# Mutations in a minibinder against an Avibacterium HNH nuclease domain-containing protein

A phenylalanine, carried on a strand near an aspartate, marked the site examined on the target, an HNH nuclease domain-containing protein from Avibacterium. Tyrosines, aliphatic side chains and charged residues lay around it.

Target sequence: MNKLRDLYSDDEIKKIINNIYEHIIVDKETDCFIWTHSMNGDRPYYYTRRQDKVIAIPVRLFLLMYENPEIYYPERLRIRETCQNPKCVNPYHLEIKKKKEIDKIQFAKSIIFYKENVLQLKSNIVIAEKLGITPITLSKYLKEYRKAPKKWDEIINTLINSNKL

Starting sequence of the 89-residue minibinder: MSVEEYEEELDRELREYGFAIDKVKEAIKSGKGKDPETISYEKALSYLEHKAFRILLYALQEEEENPEFDRLIEKVKRLIKEIQDLQSQ

Modelled complex:
């Protein structure tokens, strides 16, 4: 029932949850559960041993899964604090949204059209209009493409070669 | 906040969600682990545990060698353990 129990034994879950709470300070004015221990970047993490290996447990996700048995751990979840405190791990101050997947077909068509027409049209507004997407969507696609152009070119070429565009 | 105020908060949470302890015990005995009613009781039990942890955190932070808090802390720890044991079955 709890997908957390697919990843950890019941004894492991008890130890982890109790140890996580040992590193929390509550803020009485906001009811925030302030994480006081290790971080991975700007995200609360709890490092512990499992079968002689050090594992890294994302604290916010762990507590959300503990409270919400329906949550599937490896999936595309975005976790955001509603309290605006980046160290808060109170699961009732967190909201979960599925990460939207990029429509790879629309993305590929947009990048191809942009490359073919940007010198002539010169305007992202005009290009987006001709693609039938918003300028914000086009800007998002261009930003994503520029993060990893070699990776995206391979995906686009695969789509072309399989006649899915 | 005084020990009595935290004890009243714990009693209030038990009145509202404590029924889930008995209901989950009944579901374990009868093998009804997957129906929607049992899932609802398990959610209530998880919420009660969250509230118990919250009270524990507040009580530990109020504790400045005040022995009155020791009894509350022990009571809340026993409740958390009982809930965790039920969730392991």
């Amino acid at each position: 029932m709890n997908k957390l129990r697919d990843l950890y034994s019941d004894d492991e879950i008890k130890k982890i949850i109790n140890n996580i709470y040992e590193h929390i300070i509550v803020d009485k004015e906001t009811d925030c559960f302030i994480w006081t221990h290790s971080m991975n970047g700007d995200r609360p993490y709890y490092y512990t041993r499992r079968q002689d290996k050090v594992i890294a447990i994302p604290v916010r996700l762990f507590l959300l899964m503990y409270e919400n048995p329906e949550i599937y751990y490896p999936e595309r979840l975005r976790i955001r604090e509603t309290c605006q405190n980046p160290k808060c791990v109170n699961p009732y101050h967190l909201e979960i949204k599925k990460k939207k997947e990029i429509d790879k077909i629309q993305f590929a068509k947009s990048i191809i059209f942009y490359k073919e027409n940007v010198l002539q049209l010169k305007s992202n507004i005009v290009i987006a209009e001709k693609l039938g997407i918003t300028p914000i969507t086009l800007s998002k696609y261009l930003k994503e493409y520029r993060k990893a152009p070699k990776k995206w070119d391979e995906i686009i070429n695969t789509l072309i070669n399989s006649n899915k565009l | 906040m005084s020990v009595e105020e935290y004890e009243e908060e714990l009693d209030r949470e038990l009145r509202e969600y404590g029924f889930a302890i008995d209901k989950v015990k009944e579901a374990i005995k009868s093998g009804k682990g997957k129906d929607p009613e049992t899932i609802s009781y398990e959610k209530a039990l998880s919420y009660l545990e969250h509230k118990a942890f919250r009270i524990l955190l507040y009580a530990l932070q109020e504790e400045e060698e005040n022995p009155e808090f020791d009894r509350l802390i022990e009571k809340v720890k026993r409740l958390i353990k009982e809930i965790q044991d039920l969730q392991s079955q």

The binder's second helix crossed target F33 and the nearby Y21, V26, D31 and Y92, while its third helix met the target around K14. The structures and binding effects described here, however plausible, were computed rather than measured. Each variant was made from, and compared with, the best design at that point, termed the parent sequence.

## R54D/Y58F/Q87L

The binder bearing R54D/Y58F/Q87L was predicted to bind far worse than the parent sequence. In the second helix, R54 had formed a salt bridge and Y58 a hydrogen bond with target D31, while Q87 in the third had hydrogen-bonded to target Y66 and the R5 backbone. The variant could not be placed reliably. Facing D31 with a like charge while removing the tyrosine hydroxyl was a plausible cause.

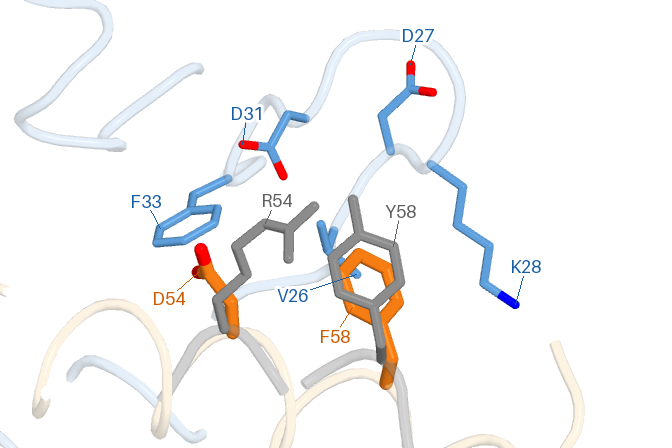
Binder Y58F and R54D laid onto the parent pose, with old side chains gray, new ones orange, and target residues including V26, K28, D31 and F33 blue. Each close-up shows one of several predicted models, with close polar atoms joined by dashes; the text counts only contacts that most of the models share.

## I39V/Y47N/R54H

The I39V/Y47N/R54H change, all in the second helix, seemed to hurt predicted binding greatly. H54 still lay against target D31 and F33, but a hydrogen bond replaced the salt bridge. N47 only grazed target Y92, where the tyrosine had rested, and V39 gained a marginal contact with target E70. Lost charge pairing and lost aromatic packing may both have contributed.

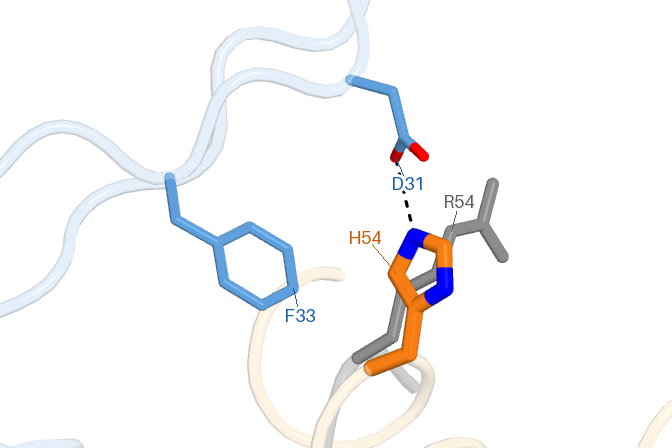
Binder R54H beside target D31 and F33.

## V3P/R54Q/L57A

With V3P/R54Q/L57A in place, modelled binding was weaker than for the parent sequence. Q54 stayed against target F33 but lost the salt bridge to D31. L57, in the second helix, had covered target Y21, I24, V26 and F33, whereas alanine reached only I24 and V26, probably leaving this hydrophobic patch underfilled. Position 3, in the first helix, stayed clear of the target.

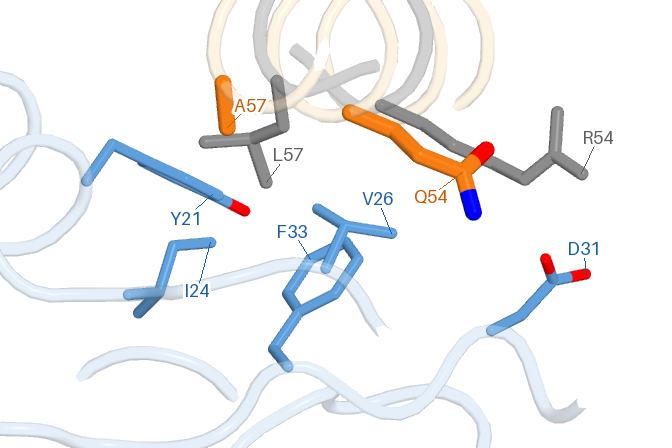
Binder L57A and R54Q with target Y21, I24, V26, D31 and F33.

## Y47S/H50N

Applied to the parent sequence, Y47S/H50N strongly disfavored predicted binding. Binder Y47 had leaned on target Y92, and H50, a helical turn away, had nestled among target F33, E67, P91 and Y92. No dependable arrangement emerged, suggesting that small polar side chains could not stand in for this pair of rings.

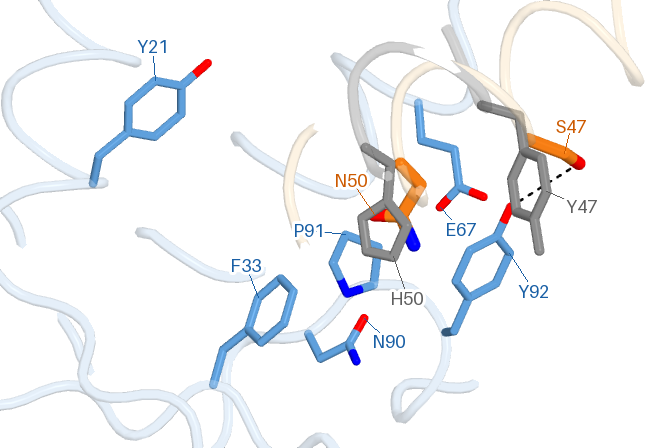
Binder H50N and Y47S near target F33, E67, P91 and Y92.

## H50K/I80F

Checked in silico, H50K/I80F looked like a large downgrade. A flexible cation replaced the enclosed H50 ring, and a bulky ring replaced third-helix I80, which had only brushed target N18. Either might have fitted poorly, but the modelled complex was too uncertain to say.

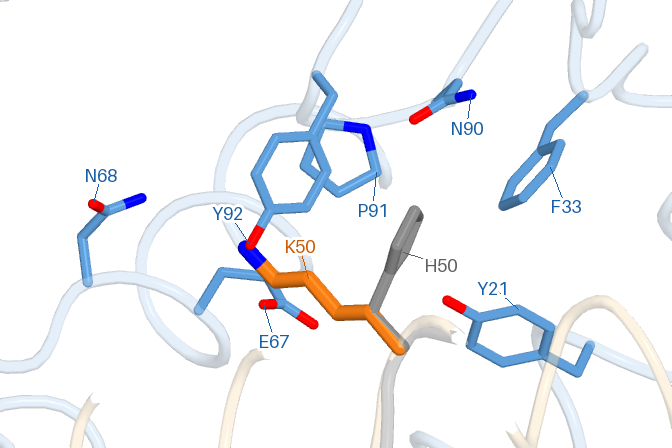
Binder H50K laid onto the parent pose, among target F33, E67, P91 and Y92.

## V3P/E9M/Q87K

As for V3P/E9M/Q87K, it helped predicted binding, and this variant became the parent sequence. K87 kept the glutamine's backbone hydrogen bond with target R5 and its hydrogen bond to Y66. First-helix positions 3 and 9 made no lasting contact before or after. Elsewhere, binder K43 gained a hydrogen bond to target N68, and binder K34 approached the like-charged target R5. These shifts did not clearly explain the gain.

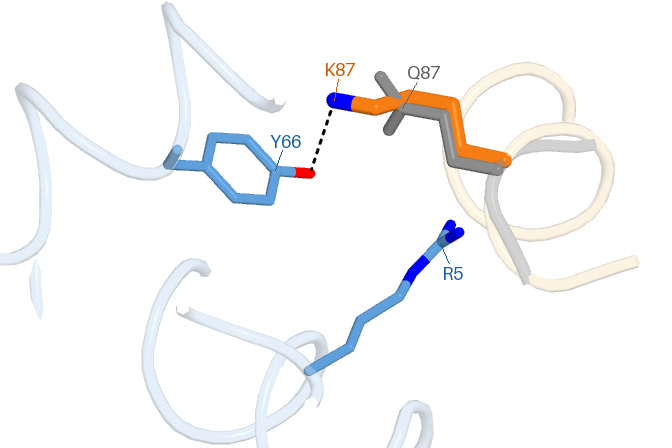
Binder Q87K with target R5 and Y66.

## F53H

The binder bearing F53H was expected to bind about as well as the parent sequence, which was retained. Histidine lay against target Y21 from the second helix as phenylalanine had, so a more polar ring apparently sufficed. Binder K43 exchanged its hydrogen bond to target N68 for a salt bridge with E70.

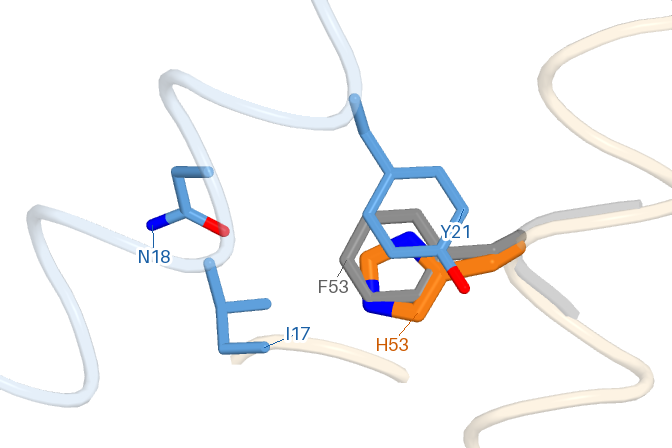
Binder F53H beside target I17, N18 and Y21.

## S30E/L60R

The S30E/L60R change seemed to help computed binding and was carried forward. L60, in the second helix, had made no persistent contact, but arginine reached the backbone of target Y21 with a hydrogen bond and formed a salt bridge with E22. First-helix position 30 remained off the interface. The long, positive side chain was thus the likelier contributor, although it was not tested alone.

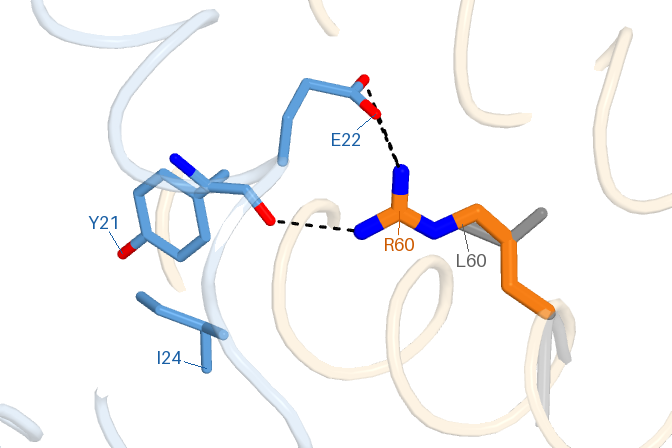
Binder L60R with target Y21, E22 and I24.

## E42L

With E42L in place, predicted binding was stronger, and the mutation joined the parent sequence. The second-helix glutamate had formed a salt bridge with target R5, whereas leucine made no regular contact, so the contacts did not explain the result. An exposed salt bridge may contribute little, and leucine may have steadied the helix.

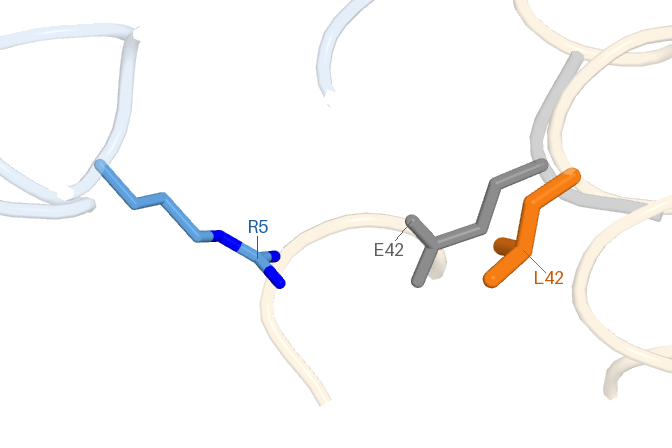
Binder E42L and target R5.

## E49Y

Applied to the parent sequence, E49Y strongly disfavored modelled binding. Second-helix E49 had rested against target Y66 and hydrogen-bonded to it. Tyrosine touched both Y66 and Y21 but bonded to Y21 instead. Despite some new contacts nearby, binder H50, F53 and L57 lost their packing with target P91, I17 and Y21, respectively. The larger ring may have disturbed the seating of the helix.

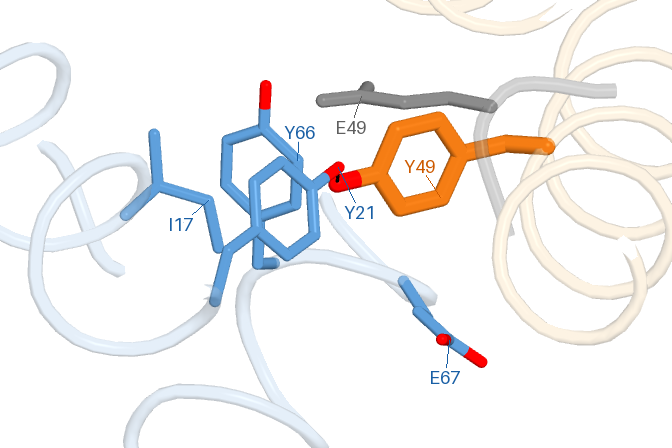
Binder E49Y among target I17, Y21, Y66 and E67.

## L57I/Q84K

Assessed computationally, L57I/Q84K looked like a severe downgrade, and no trustworthy bound structure was obtained. Binder L57 had filled the hydrophobic patch, which a β-branched isomer might fit less well. Third-helix Q84 had lain along target K14 and hydrogen-bonded to N18, so lysine there may have met charge repulsion.

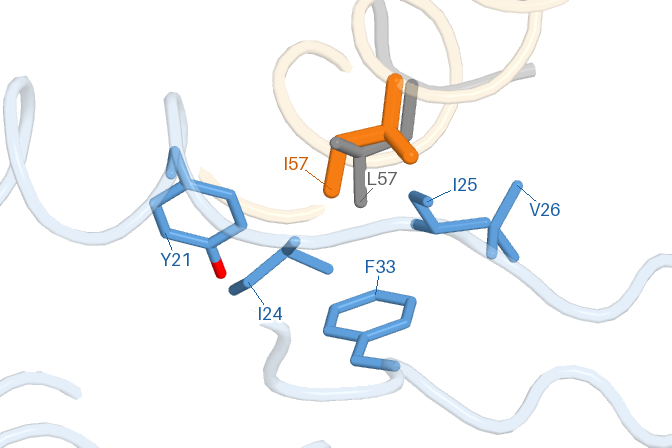
Binder L57I laid onto the parent pose, with target Y21, I24, I25, V26 and F33.

## F53A/Y58F/Q84A

As for F53A/Y58F/Q84A, it hurt predicted binding greatly. A53 kept contact with target Y21 but lost I17. F58 still lay against target V26 and K28 but lacked the hydroxyl that had bonded to D31. A84 lost the hydrogen bond to target N18 and merely skimmed K14 and Y66. Every mutation removed an interaction, so none could be blamed alone.

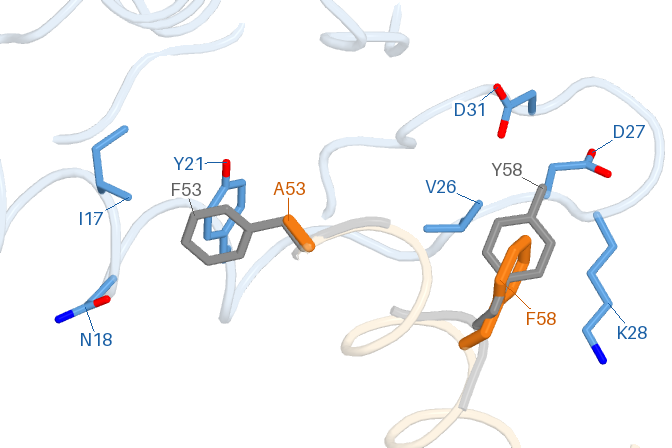
Binder Y58F and F53A with target I17, Y21, V26, K28 and D31.

## I39R/L57I/Q84F

The binder bearing I39R/L57I/Q84F was predicted to bind worse than the parent sequence. I57 gained target I25 but lost F33. F84 traded the hydrogen bond to target N18 for broader packing across D10, I13, K14 and Y66, and R39 lost a faint contact with target E70. Binder Y58 also lost its bond to target D31, and binder R60 its links to Y21 and E22. The added packing apparently did not offset these losses.

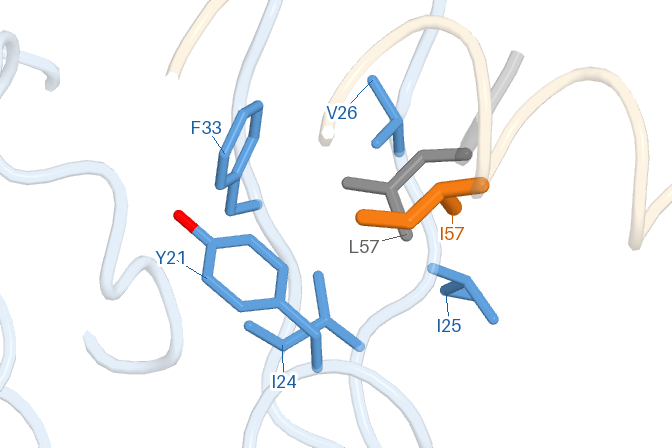
Binder L57I against target Y21, I24, I25, V26 and F33.

## F53L

The F53L change seemed to do little to computed binding and was not kept. Leucine retained target Y21 and touched F33 in place of I17. Binder H50 and L57 lost contact with target P91 and Y21, as with E49Y, suggesting that those losses alone need not be costly. A ring appeared dispensable at position 53.

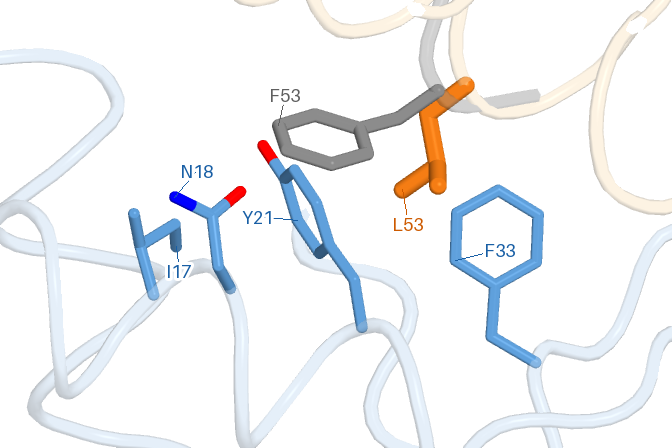
Binder F53L with target I17, N18, Y21 and F33.

## Q61R/D85E/K87E

With Q61R/D85E/K87E in place, predicted binding was far weaker than for the parent sequence. Second-helix Q61 had lain over target I25 and V26 and hydrogen-bonded to the V26 backbone. In the third helix, D85 had paired with target K14, and K87 had shared a backbone hydrogen bond with target R5. Arginine may have been too long for the strand contact, but the variant's uncertain placement left the cause open.

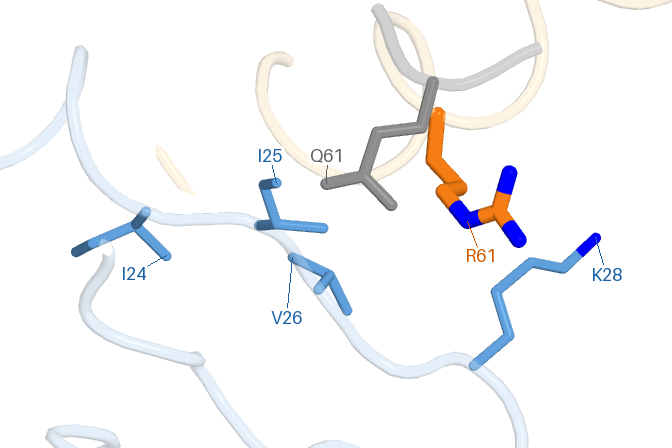
Binder Q61R beside target I24, I25, V26 and K28.

## E49Q/F53N

Applied to the parent sequence, E49Q/F53N strongly disfavored predicted binding. Q49 preserved the contacts with target Y66 without the charge, while N53 kept target Y21 but lost I17. Binder R60 lost its hydrogen bonds to the backbone of target Y21 and I24. Since histidine and leucine had been tolerated, asparagine may have offered too little nonpolar surface, though E49Q could also have mattered.

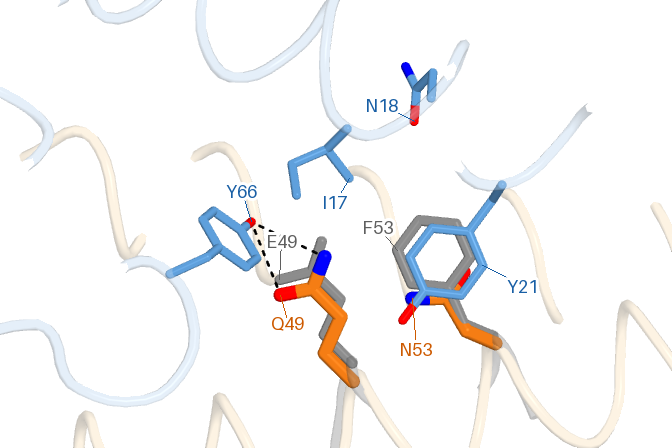
Binder F53N and E49Q with target I17, N18, Y21 and Y66.

## V3P/E9M/S30E/E42L/L60R/Q87K

The best design carried V3P/E9M/S30E/E42L/L60R/Q87K. It had a confidently modelled interface and was predicted to bind far better than the starting design.

Final sequence: MSPEEYEEMLDRELREYGFAIDKVKEAIKEGKGKDPETISYLKALSYLEHKAFRILLYARQEEEENPEFDRLIEKVKRLIKEIQDLKSQ

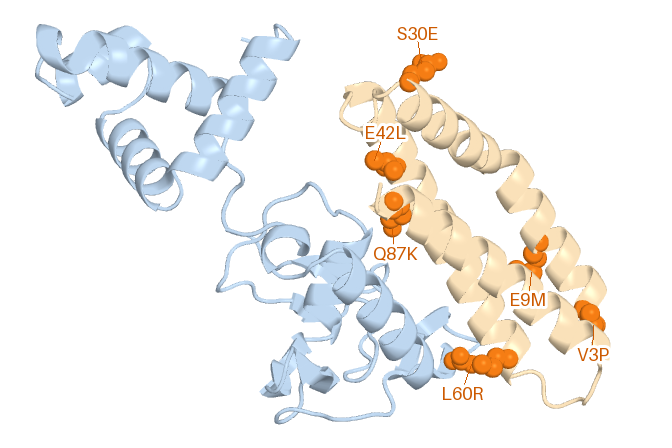
The final complex, with the target pale blue, the binder pale orange and side chains that differ from the start as orange spheres.

The predictions favored a second helix that covered the target's nonpolar surface: Y47 against target Y92, H50 among F33, P91 and Y92, and L57 across Y21, I24, V26 and F33. Binder position 53 accepted phenylalanine, histidine or leucine. Around this core they favored polar partners, with binder R54 and Y58 for target D31, E49 for Y66, R60 for E22 and the adjacent backbone, and Q61 for the V26 backbone. On the third helix, Q84 and D85 complemented target N18 and K14, and at binder position 42 leucine was preferred to glutamate.

The predictions disfavored tyrosine at binder position 49. They also went against variants that removed the arginine at 54, replaced the rings at 47 or 50, shortened or reshaped L57, or put alanine or asparagine at 53, although those mutations were only ever tested alongside others.